# Tuning a helical minibinder against a Thermoproteaceae histidine kinase

The target is a histidine kinase from the archaeal family Thermoproteaceae, or possibly just one domain of it. The site is mostly helical and rich in aliphatic side chains, with several charged residues among them.

Target sequence: MKIGVIARRPPVTAPYNISIREAASIMAKKRIGLLVLVKEGRLFGVVSERDIIRAVAQGISPEEPASLIATRGVVTIEADEDVVKAAKLMREHGVRHLVVTKGGELYGVVSVRDIVNEVLQLKQAVEGGALDEIAPPAD

Starting binder, 73 residues: SKEEAVEWALDLLEAIKEEGYEFENKEIALFVAIIFMIGKGFEPESKEDLREFWKENKDEIEKVYEEYKKRNQ

The predicted pose of the binder on its target:
Amino acid sequence: MKIGVIARRPPVTAPYNISIREAASIMAKKRIGLLVLVKEGRLFGVVSERDIIRAVAQGISPEEPASLIATRGVVTIEADEDVVKAAKLMREHGVRHLVVTKGGELYGVVSVRDIVNEVLQLKQAVEGGALDEIAPPAD
Amino acid sequence: SKEEAVEWALDLLEAIKEEGYEFENKEIALFVAIIFMIGKGFEPESKEDLREFWKENKDEIEKVYEEYKKRNQ
């Protein structure tokens, strides 16, 4: 399964120079854990919920630019790569999201939860087999 | 958590490989490993826990892998 199939599209983006408050507001309203920041139409960085929490803990003003707290060396994966590579990248880099690219251009975002949800949906589609002998998915 | 299950599944597959076994289809193997981590409620504390889990569940894991492979063509 190619990662581009399970990636969330379109990615939620914002200009790199919005405030931390604005970034947090977008993330809360859209119910997303990762906001993609763009500069001149290109990937600048990402802001995670963890970045917001860390900024608050450090006493950084929410009026400061989101670019101040963004991760600039963004972990990316091409849409035609497989889910195994995505899972390994997330573990290696200690991240819960990847930015998905297609031909080097911003395509989407994929999370650990997206992988789990896809696995659980496929488990349900394989009814009546050996998978029924394992406890049903739990919260 | 469910998020931790992906990391544990990767660790399980590494432990299986160290025991001299490797599934041909890595994607299906990962999906099956995730299902087992979630379904059994298994929370490994060491690599030895993963090896024991494999030994105890090898036949069931292999059965589920082959069934999943068959249905995904």
């Amino acid at each position: 399964m190619k990662i581009g199939v399970i990636a969330r599209r379109p990615p939620v983006t914002a200009p790199y120079n919005i405030s931390i408050r604005e970034a947090a507001s977008i993330m809360a309203k859209k119910r997303i854990g990762l906001l993609v920041l763009v500069k001149e139409g290109r990937l600048f960085g990402v802001v995670s919920e963890r970045d917001i929490i860390r900024a608050v803990a450090q006493g950084i003003s929410p009026e400061e630019p989101a670019s101040l707290i963004a991760t600039r060396g963004v972990v990316t994966i091409e849409a035609d790569e497989d889910v195994v590579k995505a899972a390994k990248l997330m573990r290696e880099h200690g991240v819960r999201h990847l930015v998905v690219t297609k031909g080097g251009e911003l395509y989407g975002v994929v999370s650990v939860r997206d992988i789990v949800n896809e696995v659980l949906q496929l488990k349900q589609a394989v009814e009546g087999g050996a998978l029924d002998e394992i406890a049903p998915p739990a919260d | 958590s469910k998020e931790e299950a992906v990391e544990w599944a990767l660790d399980l597959l590494e432990a299986i490989k160290e025991e001299g076994y490797e599934f041909e289809n890595k994607e299906i193997a990962l999906f099956v490993a995730i299902i087992f981590m979630i379904g059994k409620g298994f929370e490994p504390e060491s690599k030895e826990d993963l090896r024991e889990f494999w030994k105890e569940n090898k036949d069931e894991i292999e059965k589920v892998y082959e069934e999943y492979k068959k249905r995904n063509q």

On the target, one helical stretch runs from Val83 to Arg91 and another from Val112 to Glu127, with Met1 and Arg96 in nearby loops and the C-terminal tail beyond. The binder faces them with three helices. All structures and outcomes here are computer predictions, and none has been measured. Each mutant is made from the best design so far and compared with it.

## Helix 2 and the surface around Val119

The first mutant changes the binder's isoleucine 34 to valine, and its predicted affinity falls. Ile34 packs against the target's Val119, while the mutant has no reliable docked structure. Valine keeps the branched shape but is a carbon shorter, so it probably fills the space less well. Ile34 stays.

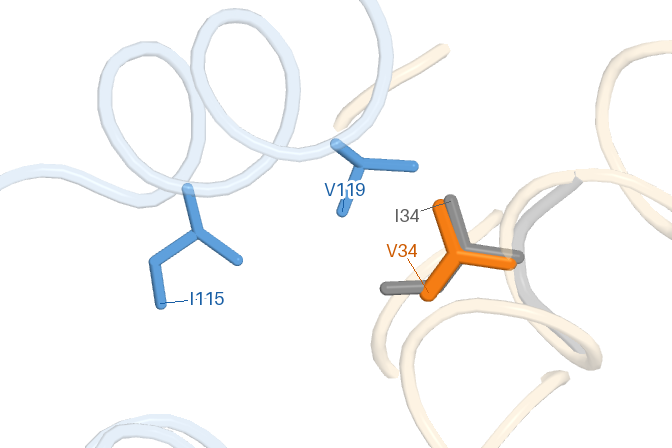
Isoleucine 34 to valine near the target's Ile115 and Val119, with the old side chain in gray, the new one in orange and target residues in blue. The close-ups each come from a single predicted structure, whose polar contacts are dashed; the text follows the consensus of the predictions, so the two can differ.

Changing valine 6 to asparagine along with phenylalanine 31 to histidine should make binding much weaker. Val6 rests on the target's Val112, and Phe31 lies against its Val83, Val119 and Leu122. Both substitutions bring polar groups to greasy surfaces, where shedding water is likely to be costly. The mutant cannot be placed with confidence, and the two effects cannot be separated. Neither is kept.

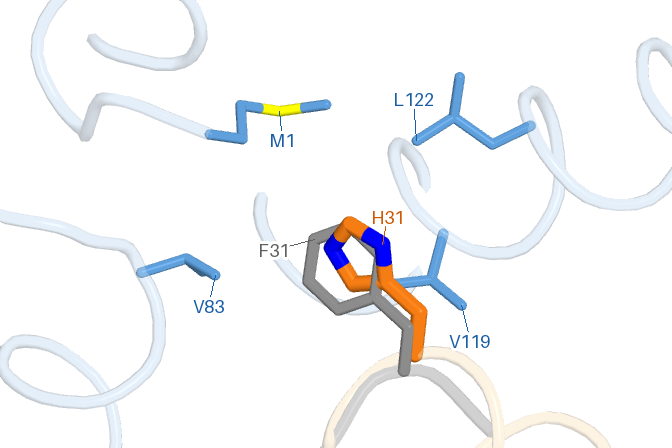
Phenylalanine 31 to histidine, with the target's Met1, Val83, Val119 and Leu122.

## Helix 3 and the middle of helix 1

When glutamate 60 to tyrosine is introduced, predicted binding is essentially unchanged. Glu60 sits near the like charge of the target's Glu133. Tyrosine removes that pairing, lies along the tail from Ile134 to Pro137 and hydrogen bonds to the Ala135 backbone. Other contacts shift, and the binder's Glu3 loses its salt bridge to the target's Arg113. Gains and losses may cancel, or the tail may contribute little. Glu60 remains.

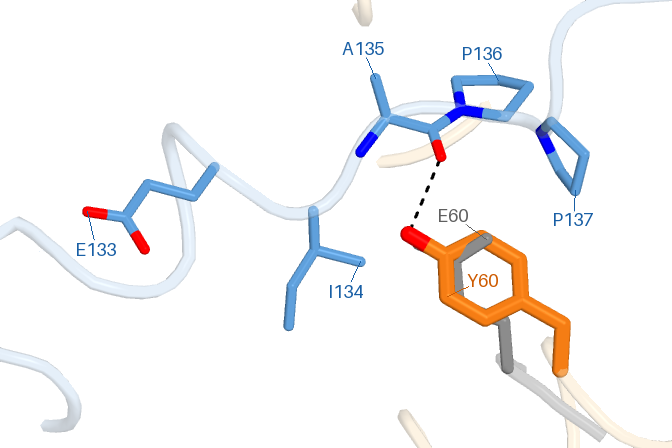
Glutamate 60 to tyrosine beside the target's Glu133 through Pro137.

Modeling suggests that, with leucine 10 to tryptophan, the binder loses a great deal of affinity. Leu10 nestles among the target's Ala87, Lys88 and Arg91, whose long side chains offer hydrocarbon surface below their charged tips. No convincing complex emerges with tryptophan, whose rigid double ring is probably too large for the spot. Leucine stays.

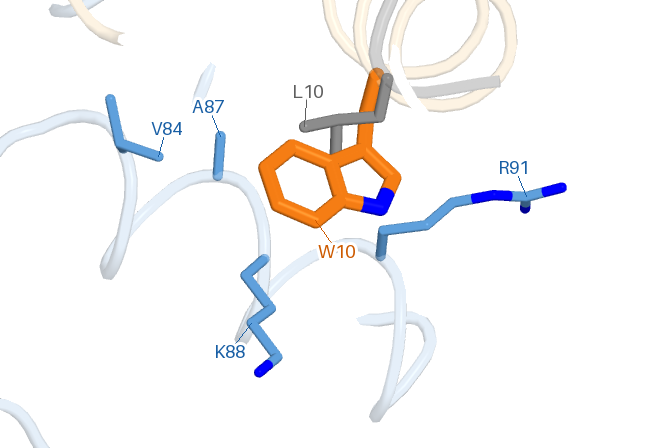
Leucine 10 to tryptophan, with the target's Val84, Ala87, Lys88 and Arg91.

Lysine 63 to tyrosine appears to impair binding in the model. Both side chains touch the target's Ala130, so the ring finds no new partner. The binder's Val64 loses its own contact with Ala130, while Phe31 picks up the target's Met1. These small shifts do not clearly explain the drop, and the substitution is set aside.

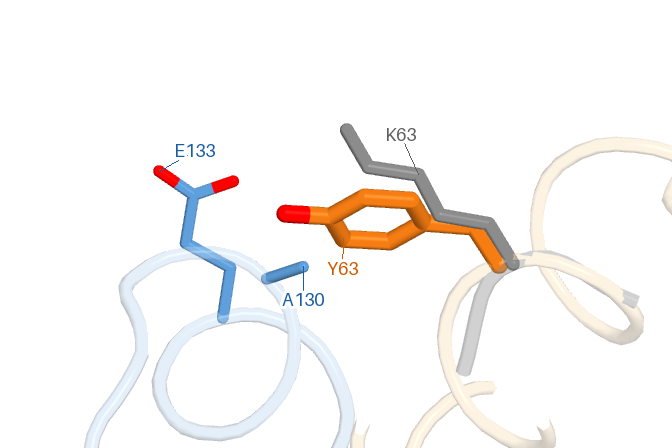
Lysine 63 to tyrosine near the target's Ala130 and Glu133.

The next mutant changes arginine 71 to lysine, and computed affinity falls. Arg71 leans on the target's Val126 and hydrogen bonds to the backbone of Glu127. With lysine, the binder's placement is uncertain. Since the charge is preserved, shape may be what matters: lysine lacks arginine's broad, flat end. Arg71 is retained.

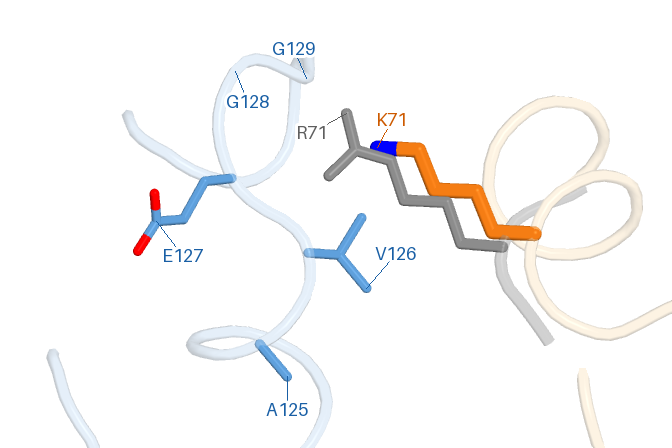
Arginine 71 to lysine, with the target's Ala125 through Gly129.

## The acids facing Arg91

Changing glutamate 14 to alanine should make binding weaker. Glu14 forms a salt bridge with the target's Arg91, and alanine has neither the charge nor the reach to replace it. The mutant yields no dependable complex, which suggests that this ion pair helps position helix 1. Glutamate stays.

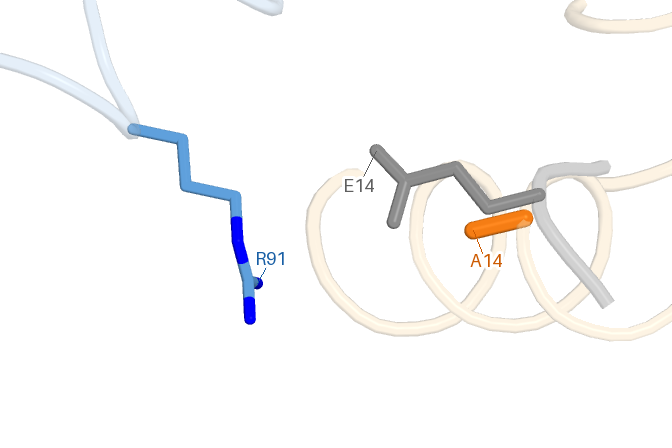
Glutamate 14 to alanine opposite the target's Arg91.

When aspartate 11 to glutamate is introduced, predicted binding is weakened. Asp11 also forms a salt bridge with the target's Arg91, and the model cannot settle on a pose for the mutant. The charge is the same, so the likely problem is the extra methylene, which moves the carboxylate and adds flexibility. Asp11 is kept.

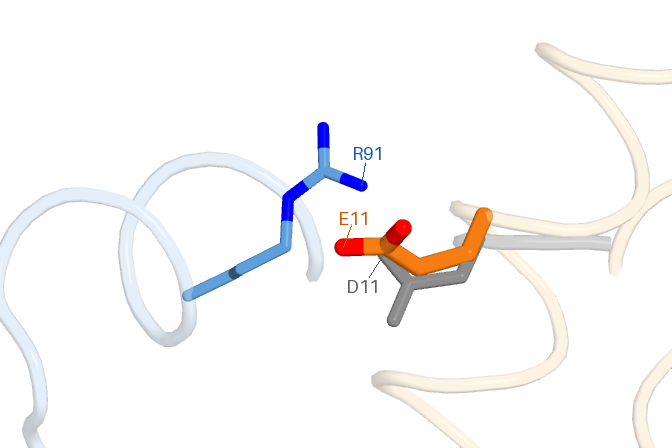
Aspartate 11 to glutamate opposite the target's Arg91.

## Along helix 2

Modeling suggests that, with isoleucine 34 to threonine and phenylalanine 36 to leucine together, the binder loses much of its affinity. Ile34 normally meets the target's Val119 and Phe36 its Ile134, but this mutant has no trustworthy pose. Threonine is both shorter and more polar than isoleucine, making it a plausible cause given the valine result, although it is not tested alone. Both substitutions are dropped.

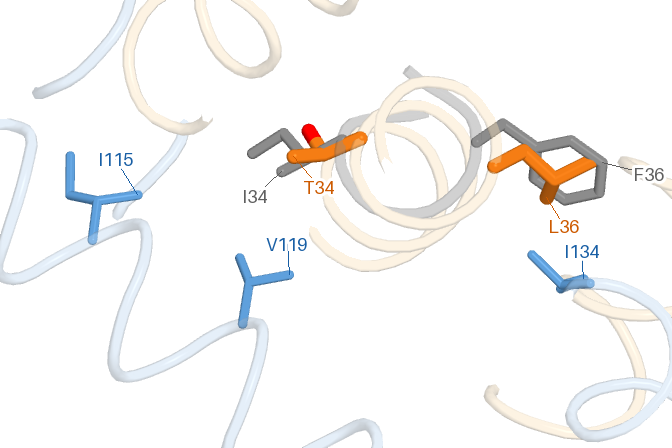
Isoleucine 34 to threonine and phenylalanine 36 to leucine, with the target's Ile115, Val119 and Ile134.

Phenylalanine 36 to alanine appears to have essentially no effect on predicted binding. Alanine only grazes the target's Ile134, where the ring used to pack, and the binder's Ile35 loses that partner too. Arg71 also gives up its hydrogen bond to the target's Glu127. These contacts seem dispensable, which points further toward threonine as the trouble in the previous mutant. With nothing gained, Phe36 stays.

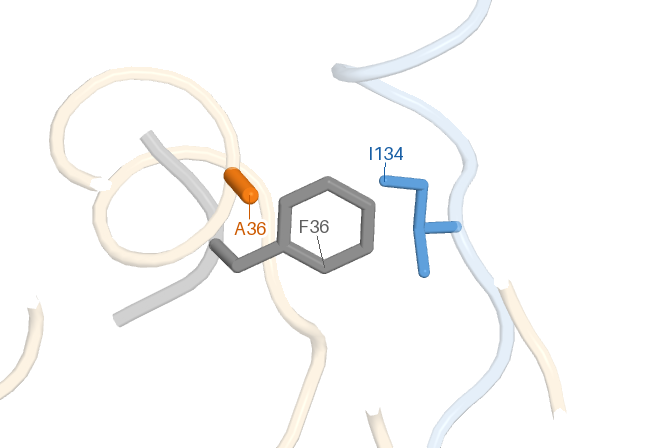
Phenylalanine 36 to alanine beside the target's Ile134.

The binder is next modified by phenylalanine 31 to tyrosine and lysine 58 to arginine, and its predicted affinity rises. Tyr31 covers the same target residues as phenylalanine: Val83, Val119 and Leu122. Position 58 makes no lasting target contact with either side chain. Elsewhere, the binder's Leu30 gains the target's Val83 as Glu27 loses it, and Glu3 reaches the target's Arg96. The contacts offer no clear cause, and neither substitution can be credited alone. Both go into the new best design so far.

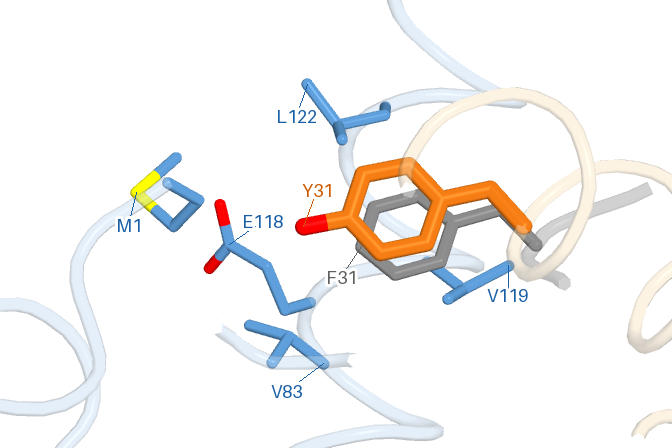
Phenylalanine 31 to tyrosine, with the target's Met1, Val83, Glu118, Val119 and Leu122.

Combining leucine 10 to glutamate with glutamate 27 to isoleucine should make binding far weaker. Leu10 packs on the target's Ala87, Lys88 and Arg91, while Glu27 touches Met1 and hydrogen bonds to its backbone. The mutant cannot be docked reliably. An acid may look attractive beside lysine and arginine, but here it would probably be partly buried, and the isoleucine side chain cannot hydrogen bond. Either could be responsible, and neither is kept.

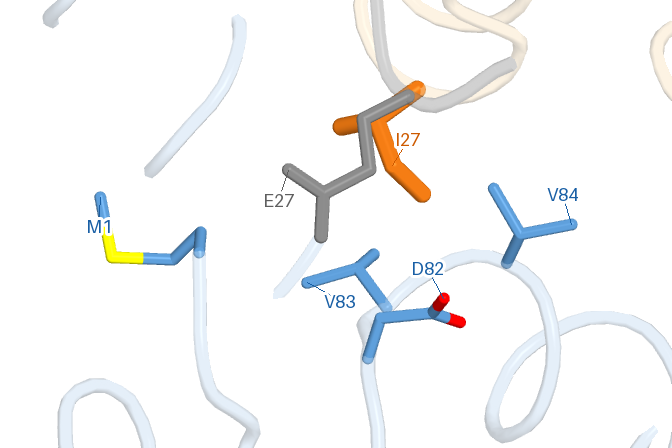
Glutamate 27 to isoleucine, with the mutant laid onto the earlier design's pose near the target's Met1, Asp82, Val83 and Val84.

## Around Arg91 and Val84

When glutamate 7 to valine and glutamate 14 to isoleucine are introduced together, predicted binding is sharply weakened. Glu7 packs along the target's Arg91 and Glu14 pairs with its charge, whereas the mutant has no credible pose. That salt bridge is necessarily gone, as with alanine. Both new residues are also beta-branched, which tends to destabilize helices, and valine may be too short to reach. The blame cannot be divided, and both glutamates stay.

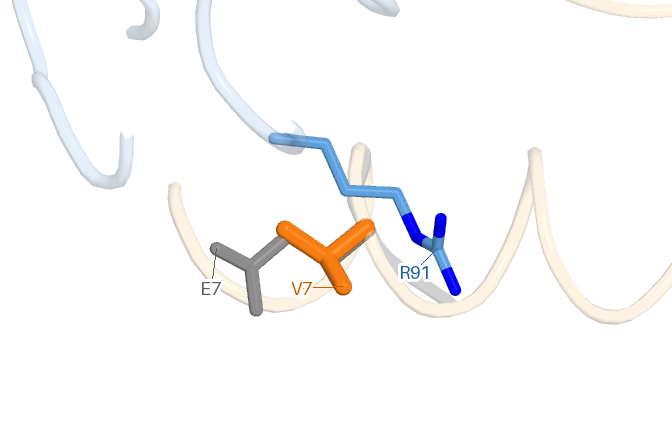
Glutamate 7 to valine next to the target's Arg91.

Modeling suggests that, with lysine 26 to threonine, the binder keeps about the same affinity. Lys26 only brushes the target's Val84, while threonine packs against it. However, the binder's Leu30 loses its contact with the target's Val83, so this may be an even trade. Lysine remains.

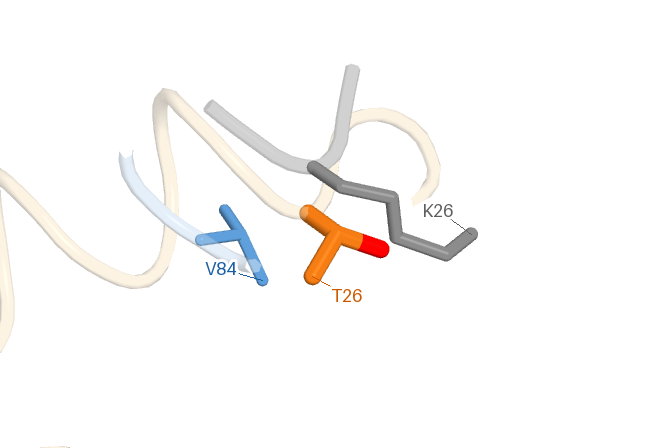
Lysine 26 to threonine beside the target's Val84.

## Around Val119 and Leu122

Isoleucine 34 to leucine appears to impair binding severely in the model. The original side chain sits on the target's Val119, and no confident complex is found with its isomer. Size and hydrophobicity are nearly identical, but the branch lies one carbon farther out. Together with the valine and threonine mutants, this suggests a space that needs both the length and the shape of isoleucine. Ile34 stays.

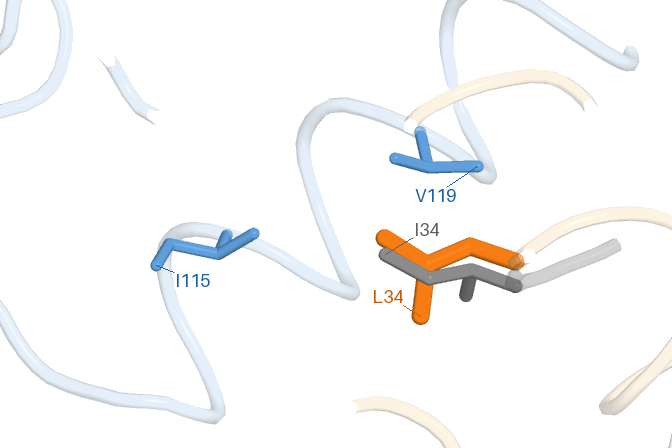
Isoleucine 34 to leucine, with the target's Ile115 and Val119.

The next mutant pairs isoleucine 38 to tryptophan with tyrosine 68 to valine, and computed affinity falls steeply. In the best design so far, Ile38 touches the target's Pro137, and Tyr68 lies across its Leu122 and Val126. The mutant's pose is unresolved. Tryptophan may crowd its surroundings, and valine may leave a gap where the ring was, but neither effect is isolated. Both are discarded.

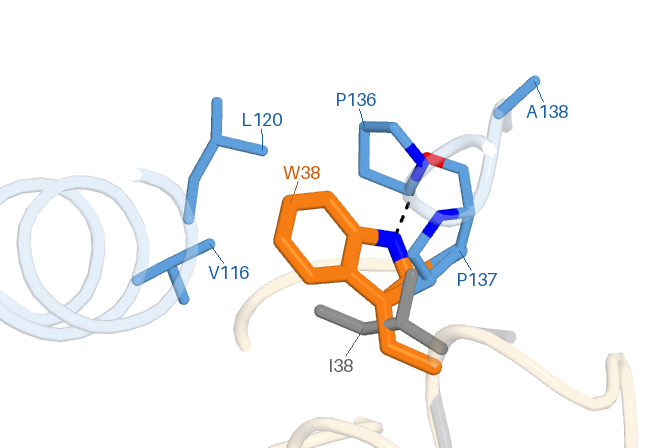
Isoleucine 38 to tryptophan, with the target's Val116, Leu120, Pro136, Pro137 and Ala138.

Changing tyrosine 31 to asparagine should make binding weaker. The ring spans the target's Val83, Val119 and Leu122, whereas asparagine holds on to Val119 alone. New contacts elsewhere, such as the binder's Ile35 with the target's Leu131, apparently do not compensate. This patch seems to need a large aromatic face, which would also fit the earlier mutant carrying the smaller, more polar histidine. Tyr31 is retained.

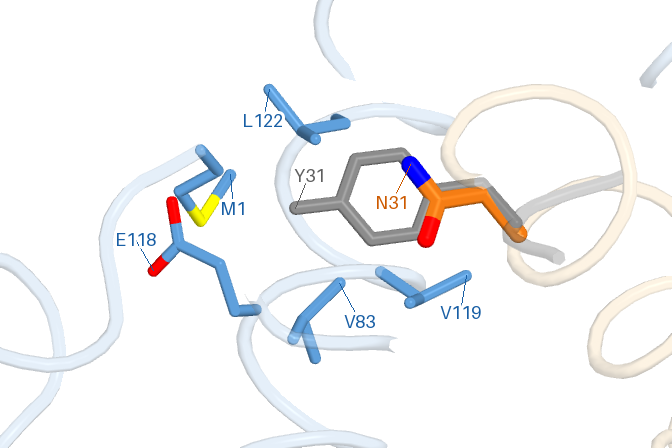
Tyrosine 31 to asparagine, with the target's Met1, Val83, Glu118, Val119 and Leu122.

## The flanks at Val126 and Arg91

When arginine 71 to phenylalanine is introduced, predicted binding improves. By this stage Arg71 no longer hydrogen bonds to the target's Glu127 and simply rests on Val126. Phenylalanine keeps that contact and extends over Leu122 and Ala125. A flat nonpolar ring probably suits this aliphatic surface better, and a preference for broad side chains would also explain why lysine does worse than arginine. Phe71 joins the best design so far.

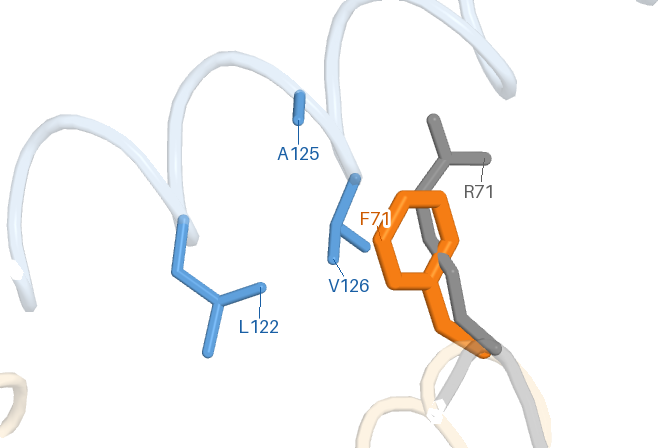
Arginine 71 to phenylalanine, with the target's Leu122, Ala125 and Val126.

Modeling suggests that, with glutamate 7 to methionine, the binder gains affinity. Both side chains pack on the target's Arg91, so no new partner accounts for the change. Methionine is long, flexible and comfortable in a helix, and it may lie against the arginine's hydrocarbon stem without the cost of partly burying a charge. The valine tried here lacks that reach, though it comes with a second substitution. Met7 is carried forward.

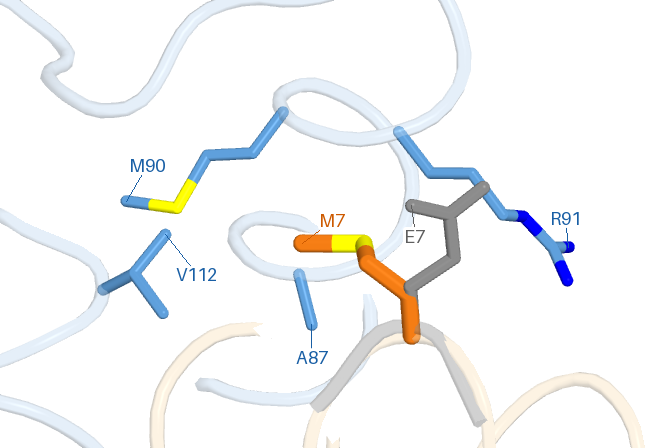
Glutamate 7 to methionine, with the target's Ala87, Met90, Arg91 and Val112.

## What this target wants from a binder

The best design overall carries Met7, Tyr31, Arg58 and Phe71. It is predicted to bind far better than the starting binder, and its interface is modeled with confidence.

Final binder: SKEEAVMWALDLLEAIKEEGYEFENKEIALYVAIIFMIGKGFEPESKEDLREFWKENRDEIEKVYEEYKKFNQ

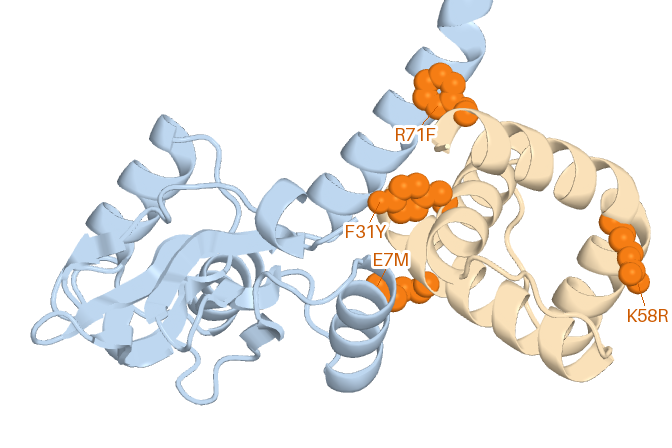
The whole final complex, with the target in pale blue, the binder in pale orange and side chains that differ from the start as orange spheres.

The predictions favor a closely fitted hydrophobic center. That means isoleucine at binder position 34 against the target's Val119, and a large aromatic at 31 across its Val83, Val119 and Leu122. The target's Leu122, Ala125 and Val126 suit a phenylalanine at 71, with the binder's Tyr68 alongside. Val6, Glu27 and Tyr68 of the binder look worth preserving, although each is changed only in a double mutant.

At the target's Arg91, the predictions favor both packing and charge pairing. The binder's Met7 and Leu10 supply nonpolar surface, while Asp11 and Glu14 supply the salt bridges, with the shorter acid preferred at 11.

The changes to avoid, by these predictions, are reshaping position 34, putting a small polar residue at 31, adding bulk at 10, removing the acid at 14 and placing lysine at 71. Extra contacts at the edges, whether with the target's tail or from binder position 26, bring no computed gain, and tyrosine at 63 is predicted to do harm.